# Notebook: a nanobody against an SCP2 domain-containing protein

The target is an SCP2 domain-containing protein from an unclassified member of the Chloroflexota; the sequence below may be one domain of it. SCP2 domains are best known for binding lipids.

Target sequence: MLRAVVSLSIDYLGKLCKGFDLAEEKMAKFPTPQWTQAFMDKLNHDAQYGEIARNWEGDIYLIIDPSGSLSSQVVMYFDLWHGKCRQAYVVDNLDAQKPAFTFKAPYDTMVRVMKGELHVMQALLTRKVHLEGNFTVLMRSVPVVLDFVRCAQEITDSIV

The site combines a loop, G116 to H119, with helical residues on either side of a second loop position, R127. Target residues M121, L124, L125, F135, M139 and V142 offer greasy surface, Q122 offers a polar side chain, and R127 and R140 carry positive charge.

The binder is a nanobody of 121 residues, numbered sequentially along the chain rather than by an antibody scheme.

Starting binder sequence: QVQLQESGGGLEQPGGSLRLSCATSGVALSDLYVGWYRQAPGKQRELVATFLGGGEIHYADFVEGRFTISRDNAKNTVYLQMNGLRPEDTAVYYCHAIYIDTATNTLDEYWGQGTQVTVSS

This is the structural model for those sequences.
């Protein structure tokens, strides 16, 4: 990785930037469409997530309600299956998917989780993040939840 | 160091009752999210009941109103009252606790040794 950075050529800046991005994790601003794609790429290339979540079956909505600096709702879909994210995008219509789980909270709450100021399991257990879906499955899968959030934190460059 | 010790398991007849206890130590019970899981032979460990924040409780669907979780913070003990026992309830019952350290933003899980509940067929 370091050698790729040191051997930089000015042949094609866009090519170089893309090559560097492919060799390193993509960073993005939460909660943008770019963030959604960066997160899918992270989940699909993170070996730890792949192992921890290898038995996970369940697509999700992440529903981010307006608060603070976010003026309108953002909904993201993630098709999570056996340690991979098979599809991810910002949703225009909540009826487009019927996910196994829905996680819903105000933007400011999501930001606290992203900054490590509020633990994700505390947020779920105190209902600061509202869950729809099978709670028994979630509680059996605490390590999966923790590692999902770790991956999100690692690709977040800034908060909108 | 959080420690959990279950007791109260045993052999019972269908329709009978048992009361499981989980003694907690190392951290005040009021700082833990405590619940009960069970594991029958050849099956995954599954949630039976757990305390959530704010005094809320979640029960698994199979409980069907037959079990009641309760706690005594002064005694650092969580209970599972099991009524209307069925052969399908035969399993090892585990006390489970989550401790969340908000200063370090970390989570630890703790499991007890388990107590056997057997309901004759």

In the starting pose, binder residues Y33 (CDR1) and L52 (CDR2) lie against target L125, and L52 also reaches F135. In CDR2, E56 forms a salt bridge with R127, H58 covers F135, and G53 makes a backbone-to-backbone hydrogen bond with L125. In CDR3, I100 and L107 sit over H119 and M121, while N105 meets G116 and H119. Framework residues L47 and Q44 cover F135, T136, M139 and R140.

Every structure and every binding outcome here is computed by a structure prediction model, not measured. "The parent" always means the best design so far.

## 1. T102N + E109R

Both mutations fall in CDR3. In the parent, T102 makes slight contact with target Q122, and E109 makes slight contact with V142.

With T102N + E109R in place, predicted binding rises. N102 now hydrogen-bonds to Q122 and to the backbone of H119, and R109 hydrogen-bonds to the backbone of M139. Binder Y33 also gains a hydrogen bond to Q122. The likely reason is that longer polar side chains find polar partners the old ones missed, though the two mutations are not separated. Both carry forward into the new parent.

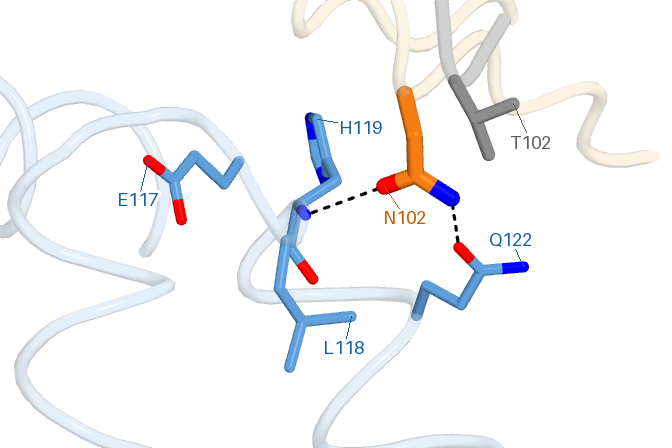
Close-up of T102N, with the old side chain in gray, the new one in orange and target residues E117, L118, H119 and Q122 in blue. Here and below, any dashes link polar atoms that lie close in one sampled model; the description keeps to bonds found in a majority of the models.

## 2. I98G

I98, in CDR3, makes only slight contact with target L125 and M139. The mutation removes its whole side chain.

Put simply, I98G is predicted to make this binder stick to the target far less tightly. The model no longer settles on a trustworthy placement, so new contacts cannot be read. Glycine leaves no greasy side chain here, which may matter more than the slight contacts suggest. The parent is unchanged.

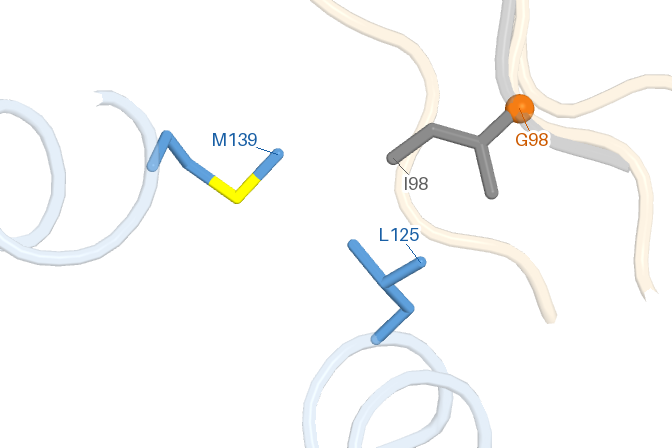
Close-up of I98G, laid onto the earlier design's pose, with target residues L125 and M139.

## 3. Y33S + I100P

Y33, in CDR1, hydrogen-bonds to target Q122 and lies against L125. I100, in CDR3, covers H119, M121 and Q122.

Adding Y33S + I100P to the binder should, by prediction, make binding much weaker. The modelled placement is again unreliable, so S33 and P100 have no contacts worth reading. Serine is too small to replace a tyrosine ring, a plausible part of the loss, but the share due to I100P is unknown. The parent stays as it was.

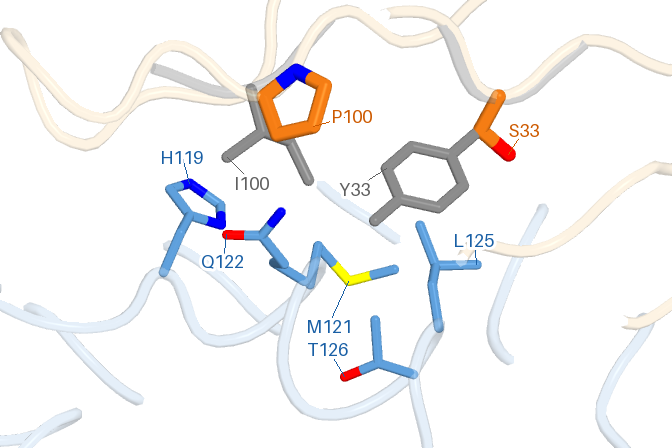
Close-up of Y33S and I100P, laid onto the earlier design's pose, with target residues H119, M121, Q122, L125 and T126.

## 4. L52P + I98L + R109P

L52, in CDR2, rests on target L125 and F135. I98 grazes L125 and M139, and R109 hydrogen-bonds to the backbone of M139.

Following L52P + I98L + R109P, this binder is expected to bind the target far less tightly. No dependable pose emerges for any of the three new residues. Proline at 109 cannot supply the hydrogen bond that arginine made, which may contribute, but three simultaneous mutations leave the blame shared. None is kept.

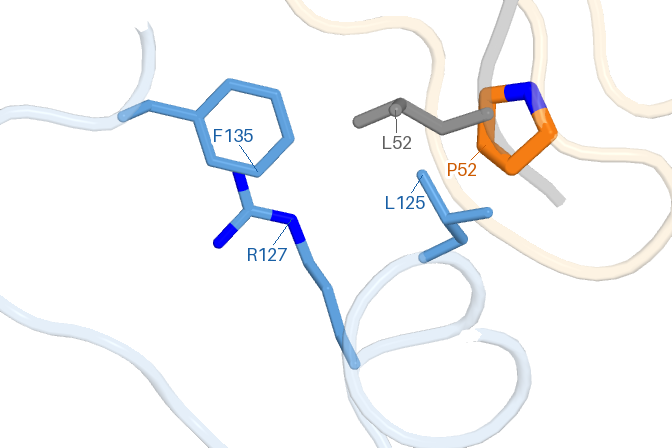
Close-up of L52P, with target residues L125, R127 and F135.

## 5. E56D + I100W + L107Q

E56, in CDR2, holds a salt bridge with target R127. In CDR3, I100 covers H119, M121 and Q122, while L107 covers H119 and M121.

As a result of E56D + I100W + L107Q, predicted affinity toward the target is largely lost. The binder also adopts a different pose. D56 has only slight contact with V142, W100 lies against G133, N134 and F135, and Q107 lies against F135. The salt bridge with R127 is gone, a likely cost, though the shift in pose prevents any one mutation from being singled out. The parent remains in place.

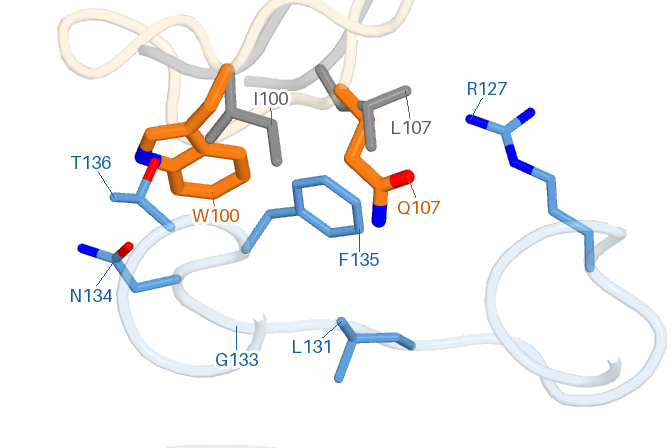
Close-up of I100W and L107Q, with the old binder laid onto the new pose and target residues R127, L131, G133, N134, F135 and T136.

## 6. Y33Q + L107V

Y33 hydrogen-bonds to target Q122 and covers L125. L107 fills space against H119 and M121.

With Y33Q + L107V in place, predicted binding falls sharply. The model gives no reliable position for Q33 or V107. Glutamine can still hydrogen-bond but has no aromatic ring to lay over L125, and valine is smaller than leucine; either change could hurt, and the pair does not say which does. The parent is retained.

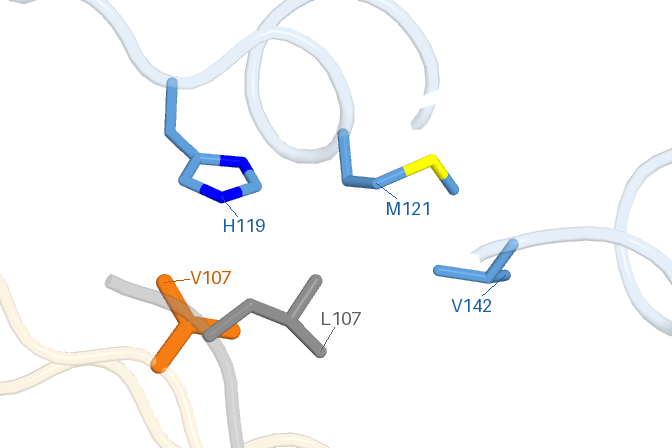
Close-up of L107V, laid onto the earlier design's pose, with target residues H119, M121 and V142.

## 7. L52T + N102H + L107F

L52 covers target L125 and F135. N102 hydrogen-bonds to Q122 and to the backbone of H119. L107 covers H119 and M121.

Put simply, L52T + N102H + L107F is predicted to make this binder stick to the target less tightly. T52 gains a hydrogen bond to the backbone of L125 but no longer reaches F135. H102 keeps Q122 yet loses the bond to H119, while F107 adds V142 to its contacts. The losses at 52 and 102 probably outweigh the gains, though the mutations are not tested apart. The parent carries on unchanged.

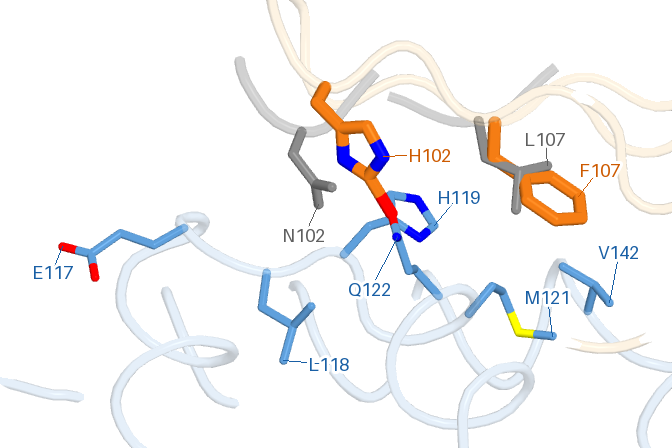
Close-up of N102H and L107F, with target residues E117, L118, H119, M121, Q122 and V142.

## 8. I98V

I98 again starts from slight contact with target L125 and M139. This mutation keeps the side chain greasy but shortens it.

Adding I98V to the binder should, by prediction, make binding much weaker. V98 holds no lasting contact with the target. Valine's smaller size is the likely link, but contacts this slight do not explain so large a drop. The parent keeps I98.

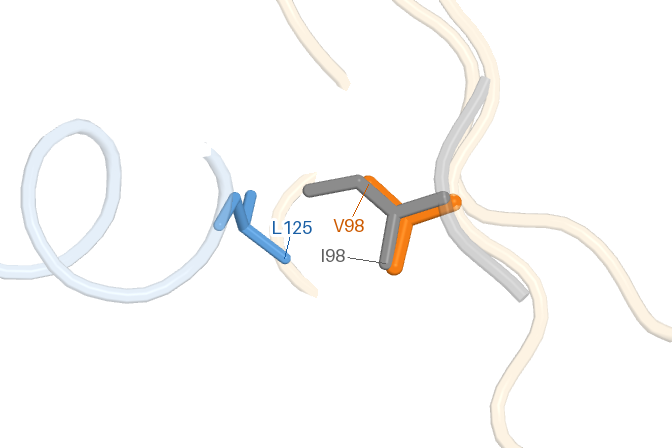
Close-up of I98V, with the old binder laid onto the new pose and target residue L125.

## 9. L52R

L52 lies against target L125 and F135, a purely greasy contact. The mutation brings in a long, positively charged side chain.

Following L52R, this binder is expected to bind the target more tightly. R52 still covers L125 and F135, extends to R127, and hydrogen-bonds to the backbone of L124 and L125. The backbone bond between binder G53 and L125 disappears, and R52 sits near the like charge of R127. The new hydrogen bonds probably more than repay those costs. R52 joins the parent.

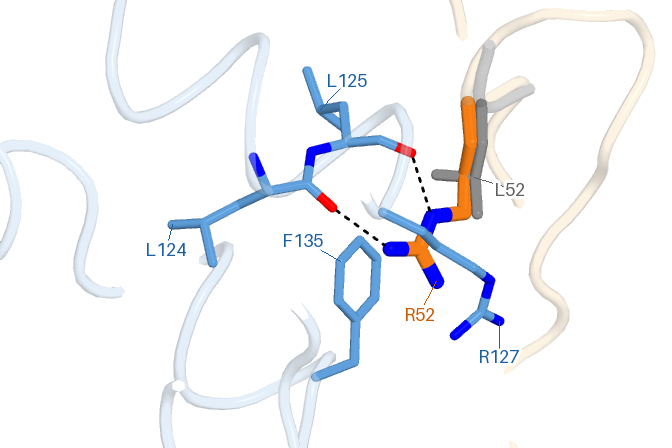
Close-up of L52R, with target residues L124, L125, R127 and F135.

## 10. G55D + I98L + R109M

G55, in CDR2, has no lasting target contact. I98 now grazes only M139. R109 hydrogen-bonds to the backbone of M139 and rests on V142.

As a result of G55D + I98L + R109M, predicted affinity toward the target is gained. D55 still has no lasting contact, L98 grazes L125 and M139, and M109 keeps V142 while giving up the hydrogen bond. Methionine's greasy side chain suits V142, but the contacts do not fully explain the gain or divide it among the three. All three enter the parent.

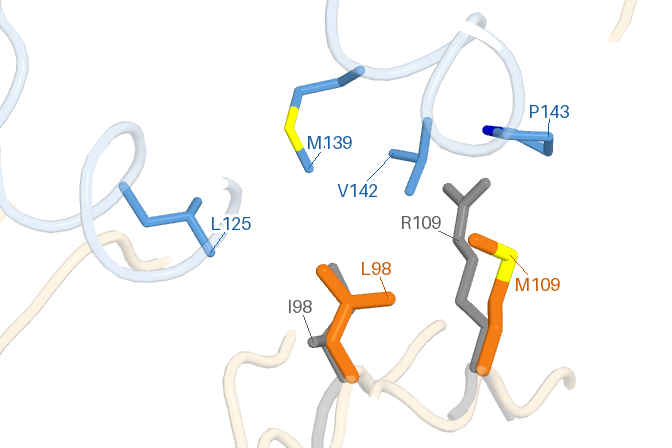
Close-up of I98L and R109M, with target residues L125, M139, V142 and P143.

## 11. F51V

F51, in CDR2, has only slight contact with target L125. The mutation swaps an aromatic ring for a small greasy side chain.

With F51V in place, predicted binding falls. V51 has the same slight contact with L125, so the contacts do not explain the loss. The parent keeps F51.

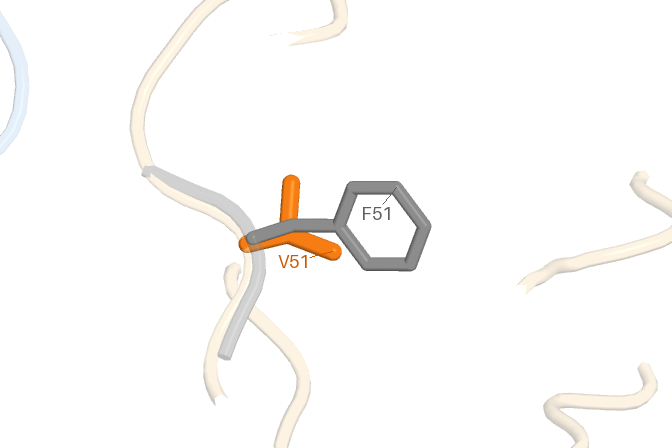
Close-up of F51V, with no target residue close enough to be drawn.

## 12. E56D

E56 lies against target R127 and forms a salt bridge with it. Aspartate carries the same charge on a shorter side chain.

Put simply, E56D is predicted to make this binder stick to the target about as tightly as before. D56 keeps the salt bridge but not the wider contact. Retaining the negative charge is probably what matters. With no clear gain, the parent keeps E56.

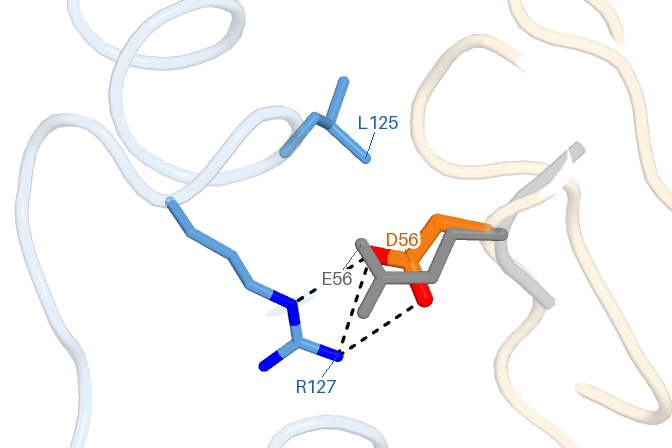
Close-up of E56D, with target residues L125 and R127.

## 13. Y33I + T50N

Y33 hydrogen-bonds to target Q122 and covers L125 and T126. T50, in CDR2, grazes F135.

Adding Y33I + T50N to the binder should, by prediction, make binding weaker. I33 touches L125 alone, and N50 makes slight contact with L125, F135 and M139. Binder N102 also loses its hydrogen bond to Q122. Isoleucine has no ring and covers less surface, a likely contributor, although T50N is not ruled out. The parent is unaltered.

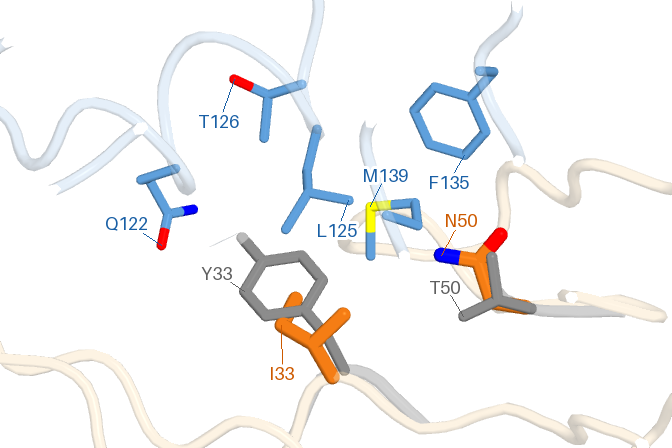
Close-up of Y33I and T50N, with target residues Q122, L125, T126, F135 and M139.

## 14. R52F

R52 hydrogen-bonds to the backbone of target L124 and L125 and covers L125, R127 and F135, despite the nearby charge of R127.

Following R52F, this binder is expected to bind the target less tightly. F52 covers the same three residues, and the backbone bond between binder G53 and L125 returns. The side chain's own hydrogen bonds are gone, however, and phenylalanine has no polar group to replace them, which probably accounts for the drop. R52 stays in the parent.

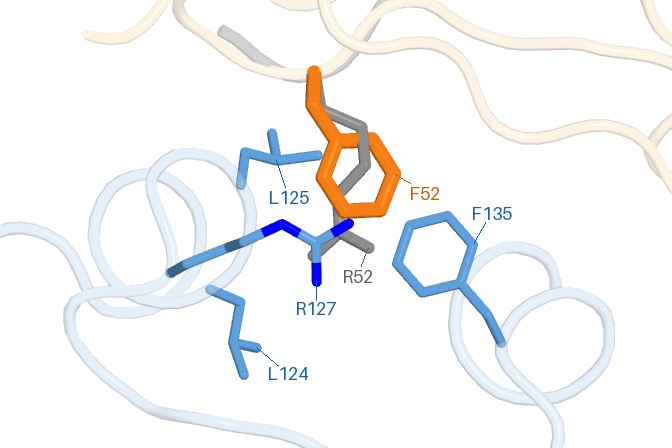
Close-up of R52F, with target residues L124, L125, R127 and F135.

## 15. Y33F

Y33 hydrogen-bonds to target Q122 and lies against L125 and T126. The mutation removes the hydroxyl but keeps the ring.

As a result of Y33F, predicted affinity toward the target is neither gained nor lost to any clear degree. F33 rests on Q122, L125 and T126 without the hydrogen bond. The preserved ring probably does most of the work. The parent keeps Y33.

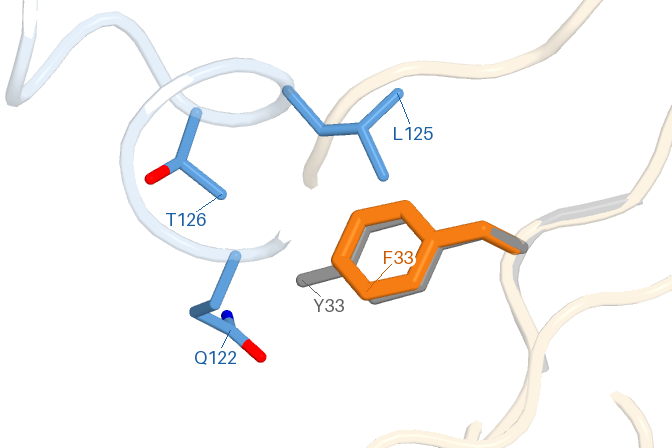
Close-up of Y33F, with target residues Q122, L125 and T126.

## The final design

The best design is the parent from mutant 10, which carries L52R, G55D, I98L, T102N and E109M relative to the start. Its predicted binding is far stronger than that of the starting nanobody.

Final binder sequence: QVQLQESGGGLEQPGGSLRLSCATSGVALSDLYVGWYRQAPGKQRELVATFRGGDEIHYADFVEGRFTISRDNAKNTVYLQMNGLRPEDTAVYYCHALYIDNATNTLDMYWGQGTQVTVSS

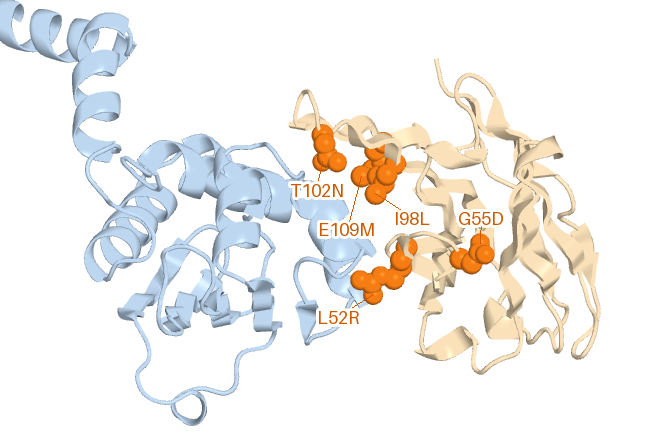
The whole final complex, with the target in pale blue, the binder in pale orange and the side chains that differ from the start as orange spheres.

## What this target wants from a binder

The predictions favor an aromatic ring at binder position 33, over target L125 and T126. Phenylalanine does about as well as tyrosine, so the hydroxyl looks dispensable; serine, glutamine and isoleucine all appear in weaker mutants, each alongside another mutation.

Position 52 favors a long side chain that both covers L125 and F135 and hydrogen-bonds to the backbone of L124 and L125. Arginine does this better than leucine or phenylalanine, even beside R127. Position 56 favors a negative charge facing R127, and either acid serves in the final pose.

In CDR3, asparagine at 102 suits Q122 and the backbone of H119, though its benefit was never isolated. Greasy residues at 100 and 107 cover H119 and M121; every replacement tried there came in a weaker combination, so caution is sensible but the individual costs are unknown. Position 98 needs a full-sized greasy side chain: glycine and valine are each predicted to be very costly, while leucine is accepted in the final design. At 109, methionine against V142 works in the best combination, and arginine's hydrogen bond is not essential.

Position 51 favors phenylalanine over valine, for reasons the contacts do not show. L47, Q44, H58 and N105 also line the interface, and Y37 hydrogen-bonds to the backbone of M139, but none of these was varied. The main things to avoid are shrinking the side chain at 98, losing the ring at 33, and giving up the hydrogen bonds at 52 for greasy contact alone.